The target is an archaeal protein containing a tyrosine-specific protein phosphatase domain. The site lies mainly along the last helix of the sequence shown and the short tail after it, with a neighbouring helix contributing one side. It is a largely hydrophobic surface with a few charged residues.

Target sequence: MSRRRTGWESIILITSKSWRISKLDFTEIIPERLWIGAAPSKDDLVELKRKLGSGLVVMDLTGSNVEKSLCRELGVVYDERTPLVPESGQAIPISRLKIVSAVIGDNVDSGKKVVLHCLKGRGRSPTCAAAYLMQSGMSAADAKNTITSKRQVWAGADENYAGLLNDFGKIMEMTRSIF

The starting design is a 64-residue helical minibinder: MSEEELEEFLEDLREGKLSFEEIKRFTRKHFKDKEEARKFAKKLIDIIIAAGEPTYKKLLERSR

Predicted complex (target, then binder):
């Protein structure tokens, strides 16, 4: 019954294609440069490409590579250099945070729009985004507040990431405090 | 600075025997230029991180 379509409804459907995938679980951390979120569906990847354009880079932290062939089909750049597997904040060495932060920086510095994701967007991807902010000069407190002001993260099983970020931040501050 | 002095400092760093204040003092003693000091400090961070959690935890404890 409600399937009968006028020309006006057809125009709305075409121009509002994104409303069917408007439930993107991604949060902008750095304007026009960095988003964090959950593992994207195919519809999510289509919408991300539409919104962000040819500069989009998907950085997959899961190591599952589930969306790799979808990214290839859609012409979306897929960056798989930085898996954090197995997932556990207690087991993530600080050296891995430094590596992921550097890859984020490489993509951002070359003018890309980085979508950084883990499974649910609540643990690994917020942590790596915060580490990047700290390596770029922010305190651990300010980096964490930047993330938590925009997205609910690091709750429950993911609480231990906060301690890792404090340690990382203090080590990074040594360079800034030399003089 | 002598190579021996540097090697002793780096060994102490890798073993987590230094505080941030001791690292800053050593860096300021041997580098006049702010940018050279920052480059040296960045290399020290790479060494601390490569040494792993036991080392940087000791460093953080000594730097409270």
């Amino acid at each position: 019954m409600s399937r009968r379509r006028t020309g006006w409804e057809s125009i709305i459907l075409i121009t509002s294609k994104s409303w069917r995938i408007s439930k993107l679980d991604f949060t902008e951390i750095i304007p026009e440069r960095l988003w964090i979120g959950a593992a994207p569906s195919k519809d999510d990847l289509v919408e991300l490409k539409r919104k962000l354009g040819s500069g989009l880079v998907v950085m997959d932290l899961t190591g599952s590579n589930v969306e790799k062939s979808l990214c290839r089909e859609l012409g979306v750049v897929y960056d798989e250099r930085t898996p954090l597997v197995p997932e556990s904040g207690q087991a993530i060495p600080i050296s891995r945070l430094k590596i992921v932060s550097a890859v984020i920086g490489d993509n951002v510095d070359s003018g890309k729009k980085v979508v950084l994701h883990c499974l649910k967007g609540r643990g690994r991807s917020p942590t790596c985004a915060a580490a990047y902010l700290m390596q770029s000069g922010m305190s651990a407190a300010d980096a964490k507040n930047t993330i938590t002001s925009k997205r609910q993260v690091w709750a429950g099983a993911d609480e231990n990431y906060a301690g890792l970020l404090n340690d990382f931040g203090k080590i990074m501050e040594m360079t800034r405090s030399i003089f | 600075m002598s190579e021996e002095e540097l090697e002793e400092f780096l060994e102490d760093l890798r073993e987590g025997k230094l505080s941030f204040e001791e690292i800053k003092r050593f860096t300021r003693k041997h580098f006049k230029d702010k940018e050279e000091a920052r480059k040296f400090a960045k290399k020290l961070i790479d060494i601390i991180i490569a040494a792993g959690e036991p080392t940087y935890k000791k460093l953080l404890e000594r730097s409270r």

All structures and binding outcomes here are computed, and none is measured.

At the start, the binder's helix 2 lays Phe20, Ile23, Lys24 and Thr27 along the target between Lys170 and Ile178. On helix 3, Ala41, Ile45 and Ile48 meet the same stretch, while Ile49 reaches the target's Ile94, Ser95 and Lys98. Helix 4 adds Tyr56 and Leu60. Salt bridges join binder Asp46 to target Lys98, and binder Lys57 to target Asp167.

## Mutant 1: Lys24Ile and Tyr56Phe

The model suggests that Lys24Ile with Tyr56Phe leaves affinity for the target lower than before. Lys24 originally lies against the target's Ser177 and Ile178, and Tyr56 against its Ile94, Asp167 and Ile171. Both edits remove a polar group, but the mutant cannot be placed reliably on the target, so there are no new contacts to interpret. The starting design remains the running best.

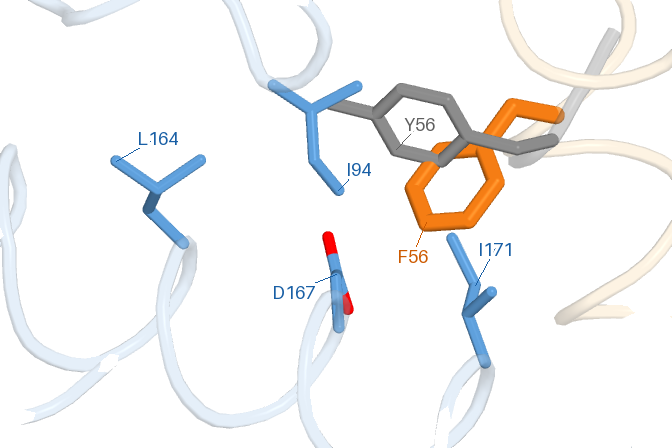
Tyr56Phe, with the old side chain in gray, the new one in orange, and target Ile94, Leu164, Asp167 and Ile171 in blue. Each close-up shows one of several predicted models, with close polar atoms joined by dashes; the text follows the consensus of the predictions, so the two can differ.

## Mutant 2: Thr27Val

Scoring Thr27Val suggests essentially unchanged binding. Valine has nearly the shape of threonine, with a methyl in place of the hydroxyl, and either one rests on the target's Ile178. The edit is not kept.

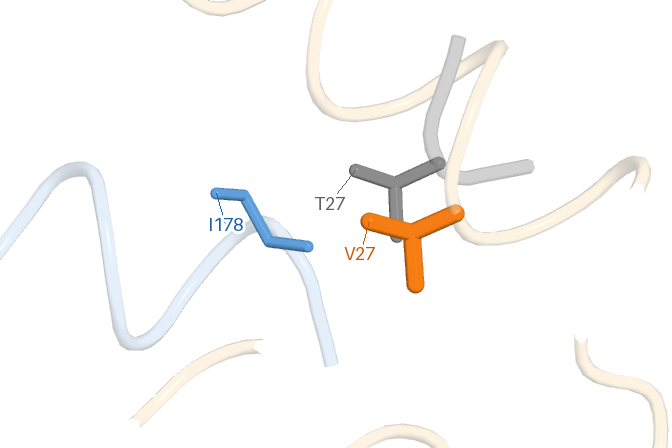
Thr27Val beside target Ile178.

## Mutant 3: Ile23Trp and Lys34Met

Ile23Trp and Lys34Met together make the design a poorer binder in the prediction. Tryptophan keeps the isoleucine's contact with target Met174, Met34 settles on target Phe179 where lysine only grazes it, and binder Leu59 also reaches Met174. The added packing does not explain the decline, and both edits are dropped.

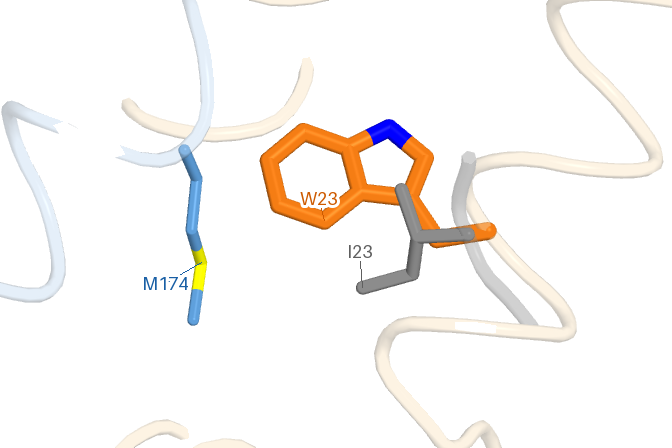
Ile23Trp beside target Met174.

## Mutant 4: Thr27Trp and Lys42Tyr

With the binder modified by Thr27Trp and Lys42Tyr, its predicted affinity falls. Position 27 still touches target Ile178, and neither lysine nor tyrosine at 42 holds a steady contact. Elsewhere, binder Ile45 loses target Ile171. The bulky rings may shift how the helices sit, though their effects cannot be separated. Neither is kept.

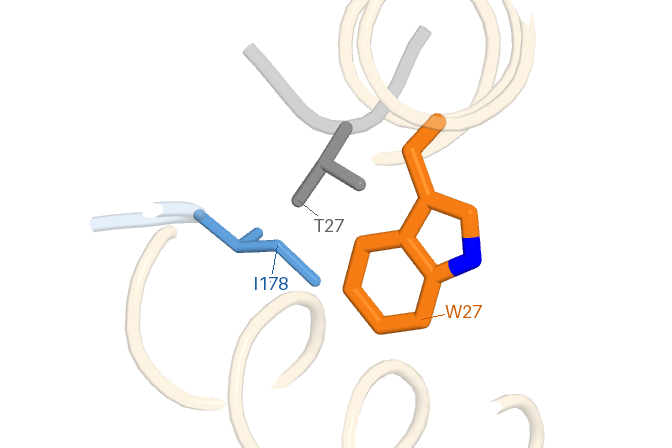
Thr27Trp beside target Ile178.

## Mutant 5: Arg28Leu

When Arg28Leu is introduced into the running best, modelled binding declines. Arginine brushes the target's tail at Ser177, Ile178 and Phe179, whereas leucine makes no lasting contact. Arginine's reach and polar tip probably suit the exposed backbone of a chain end, so even this light contact may matter. Arg28 stays.

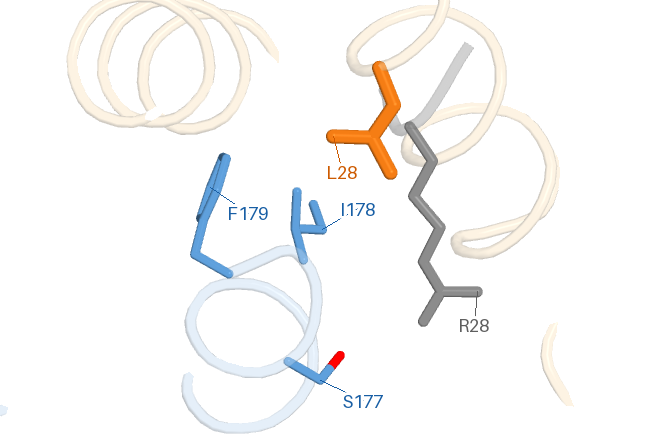
Arg28Leu with target Ser177, Ile178 and Phe179.

## Mutant 6: Ile45His and Tyr56Met

The computed verdict on Ile45His with Tyr56Met is reduced binding. Ile45 touches the target's Ile171 and Met174, while histidine meets its Lys98, Ile171, Met172 and Thr175. Met56 keeps target Ile94 and Ile171 but gives up Asp167.

The changes spread: binder Lys24 gains a hydrogen bond to target Ser177, and binder Glu53 engages target Pro93 and the backbone of Ile94. However, both salt bridges disappear, and binder Ile49 leaves Ile94. Those losses plausibly outweigh the gains, and the pair is discarded.

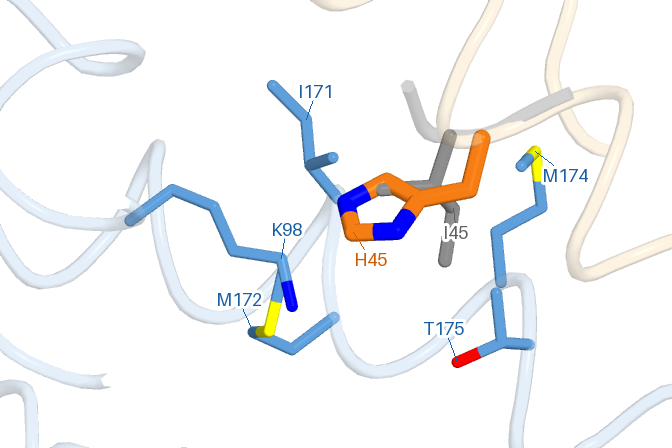
Ile45His among target Lys98, Ile171, Met172, Met174 and Thr175.

## Mutant 7: Phe20Gln and Ile48Met

The model suggests that Phe20Gln with Ile48Met lowers affinity. Phe20 covers the target's Lys170 and Met174, but glutamine retains only Met174. Position 48 touches Met174 either way, and binder Leu60 picks up target Ile171. Trading a broad aromatic face for a polar amide is a likely cost, although Met48 may contribute. The starting design stands.

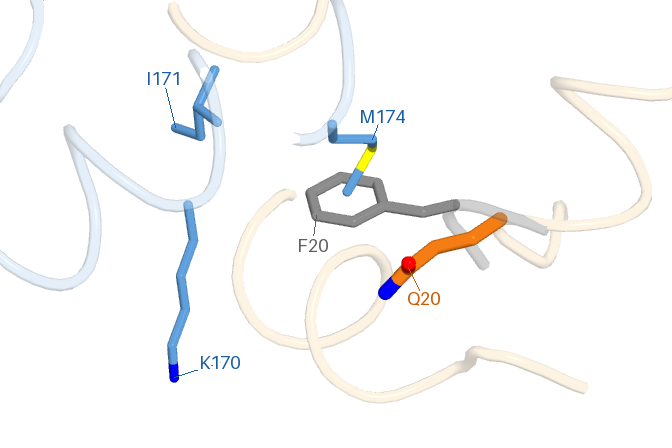
Phe20Gln with target Lys170, Ile171 and Met174.

## Mutant 8: Ala41Tyr and Leu60Gln

Scoring Ala41Tyr with Leu60Gln suggests far poorer binding. In the running best, Ala41 sits against the target's Thr175 and Ile178, and Leu60 against its Asp167 and Lys170. The mutant yields no trustworthy bound structure. Tyrosine may not fit where a methyl already touches the target, and glutamine may weaken the leucine's packing, but both ideas are conjecture. Neither edit is kept.

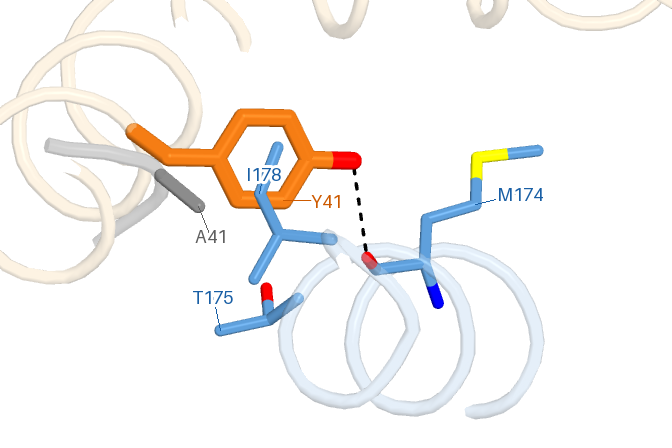
Ala41Tyr with target Met174, Thr175 and Ile178.

## Mutant 9: Lys42Glu and Ile45Ala

The binder takes Lys42Glu and Ile45Ala, and its predicted affinity rises sharply. Glu42 rests on target Thr175, where lysine has no steady partner. Alanine gives up the isoleucine's packing against target Ile171 and Met174, and only skims Ile171, Met172 and Thr175.

Helix 2 gains as well: binder Lys24 now touches target Met174 and hydrogen-bonds to Ser177, and binder Arg28 lies on target Ile178. A smaller residue at 45 may let the whole binder seat better, though this pair alone cannot assign the credit. The mutant becomes the running best.

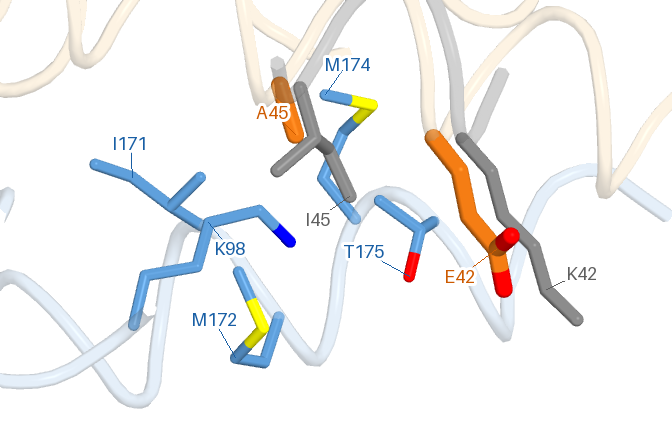
Ile45Ala and Lys42Glu with target Lys98, Ile171, Met172, Met174 and Thr175.

## Mutant 10: Phe20Asn and Glu42Leu

When Phe20Asn and Glu42Leu enter the running best, modelled binding declines steeply. Phe20 by now spans the target's Lys170, Ile171 and Met174, while asparagine reaches only Met174. Leu42 loosens the contact with target Thr175. Binder Ile23 and Lys24 both leave Met174, and the hydrogen bond to target Ser177 goes. New contacts gather at the target's tail, with binder Ile23 on Ile178 and binder Arg38 and Ala41 on Phe179.

A polar replacement for Phe20 again accompanies a loss, suggesting that the ring anchors helix 2, though it is never edited alone. Both edits are dropped.

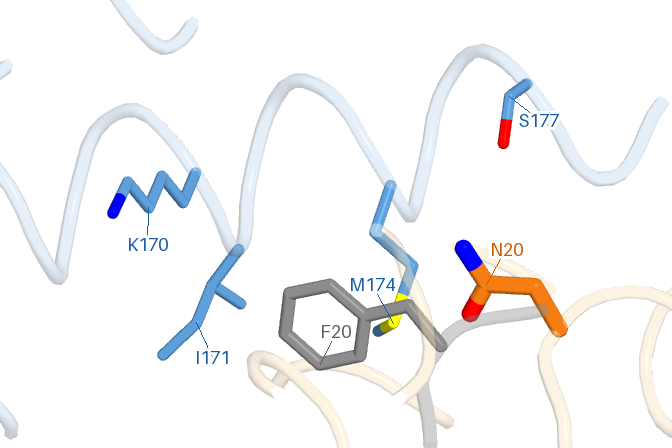
Phe20Asn with target Lys170, Ile171, Met174 and Ser177.

## Mutant 11: Lys24Tyr

For Lys24Tyr, the computed verdict is reduced binding. Tyrosine lies against the target's Met174, Ser177 and Ile178, as lysine does, but lacks the hydrogen bond to Ser177. Binder Ile48 gains target Met174, while Phe20 loses target Ile171. A flexible lysine can pack with its stem and donate a hydrogen bond with its tip, which the rigid ring apparently cannot match here. Lys24 stays.

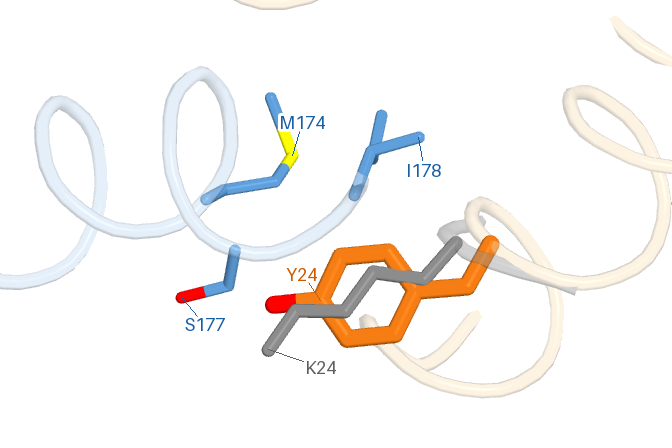
Lys24Tyr with target Met174, Ser177 and Ile178.

## Mutant 12: Ala37Gly and Ile49Phe

The model suggests that Ala37Gly with Ile49Phe leaves affinity about where it was. Phe49 keeps the target's Ile94 and Lys98, gives up Ser95, and extends to Phe168, Ile171 and Met172. Gly37 nearly loses the alanine's contact with target Phe179. Binder Ala45 and Ile48 gain target Thr175 and Ile171 respectively, but Phe20 leaves target Lys170, and Ile23 and Lys24 leave target Met174.

Gains and losses may cancel, particularly as glycine tends to destabilize helices. The running best is unchanged.

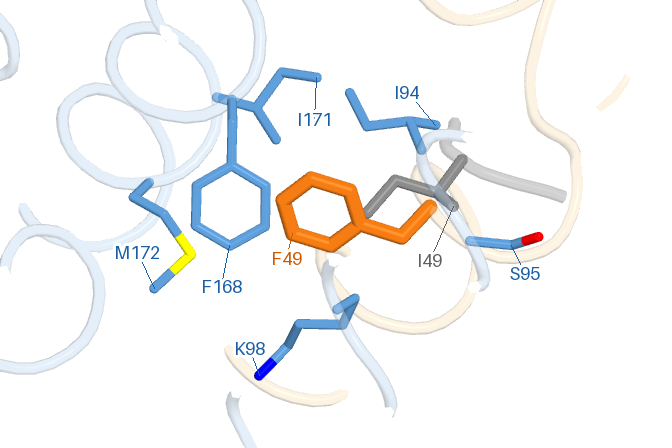
Ile49Phe among target Ile94, Ser95, Lys98, Phe168, Ile171 and Met172.

## Mutant 13: Lys34Ala

Scoring Lys34Ala suggests much the same binding. Both residues touch target Phe179, so that contact probably needs little of the lysine's length or charge. Binder Lys24 loses its packing against target Ser177 at no evident cost. The edit is not carried forward.

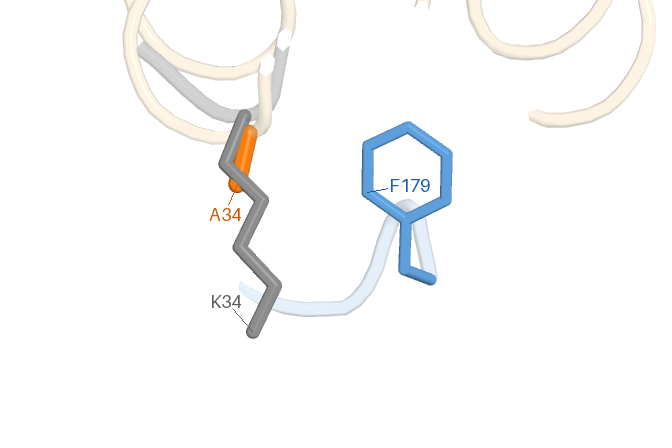
Lys34Ala beside target Phe179.

## Mutant 14: Thr27Val and Ile49Phe

Thr27Val and Ile49Phe together are predicted to make the design bind better. Valine stays on target Ile178. Phenylalanine again trades target Ser95 for Phe168, Ile171 and Met172 while holding Ile94 and Lys98, this time with no losses elsewhere.

The ring bridges hydrophobic residues on both target helices, an attractive explanation given that Thr27Val alone is neutral in the starting design. Still, Ile49Phe is never tested alone, and valine may help in this setting. Both edits enter the running best.

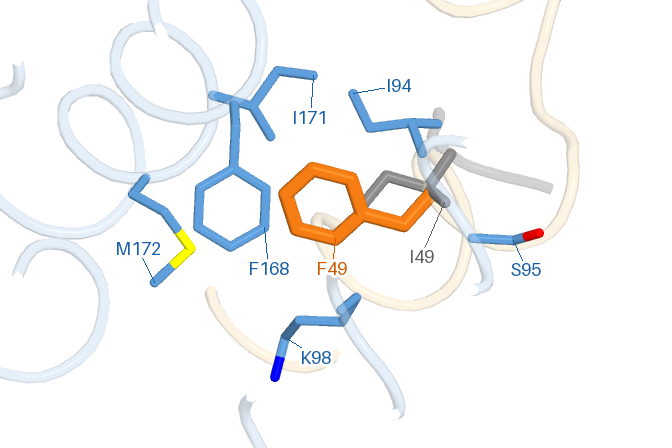
Ile49Phe with target Ile94, Ser95, Lys98, Phe168, Ile171 and Met172.

## Mutant 15: Glu42Lys

Glu42Lys restores the starting residue, and predicted affinity rises. Glutamate rests on target Thr175 and lysine only grazes it, so the contacts do not explain the gain. The result does suggest that Ile45Ala, rather than the glutamate, drives the improvement in mutant 9. Lysine is kept.

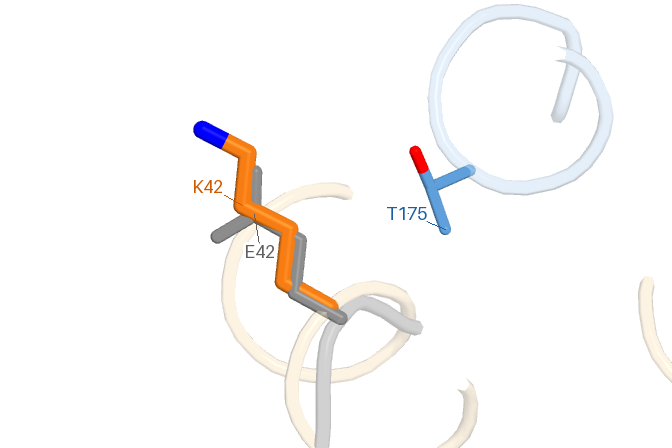
Glu42Lys beside target Thr175.

## The final design and what the target wants

The best design overall is mutant 15, which differs from the start by Thr27Val, Ile45Ala and Ile49Phe. It is predicted to bind far better than the start, and its interface is modelled with confidence.

Final sequence: MSEEELEEFLEDLREGKLSFEEIKRFVRKHFKDKEEARKFAKKLADIIFAAGEPTYKKLLERSR

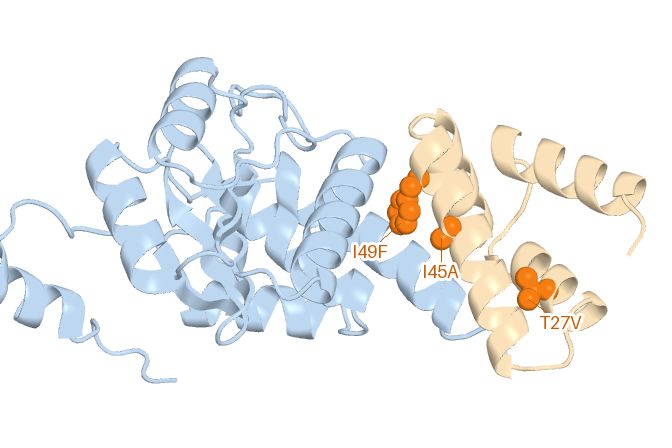
The final complex, with the target in pale blue, the binder in pale orange, and the side chains that differ from the start as orange spheres.

The predictions favor aromatic side chains at two binder positions: Phe20 over the target's Lys170, Ile171 and Met174, and Phe49 reaching from its Ile94 to Phe168 and Met172. Where helix 3 passes target Thr175, they favor small residues, with alanine at 45 and probably at 41. Threonine or valine at 27 suits target Ile178, and position 34 accepts lysine or alanine.

Along the target's tail, the predictions favor long, flexible hydrogen-bond donors. In the final model, binder Lys24 bonds to target Ser177, and binder Arg28 to the backbone of target Ile178. Lysine is preferred over glutamate at 42. The favored design also retains the packing of Ile23, Tyr56 and Leu60, along with the salt bridges from Asp46 to target Lys98 and from Lys57 to target Asp167.

Single edits argue against tyrosine at 24 and leucine at 28. Paired edits argue, less directly, against polar residues at 20 or 60, large rings at 23, 27, 41 or 45, and replacing Tyr56. On this surface, the predictions reward matching each side chain to the space available, which can mean making it smaller.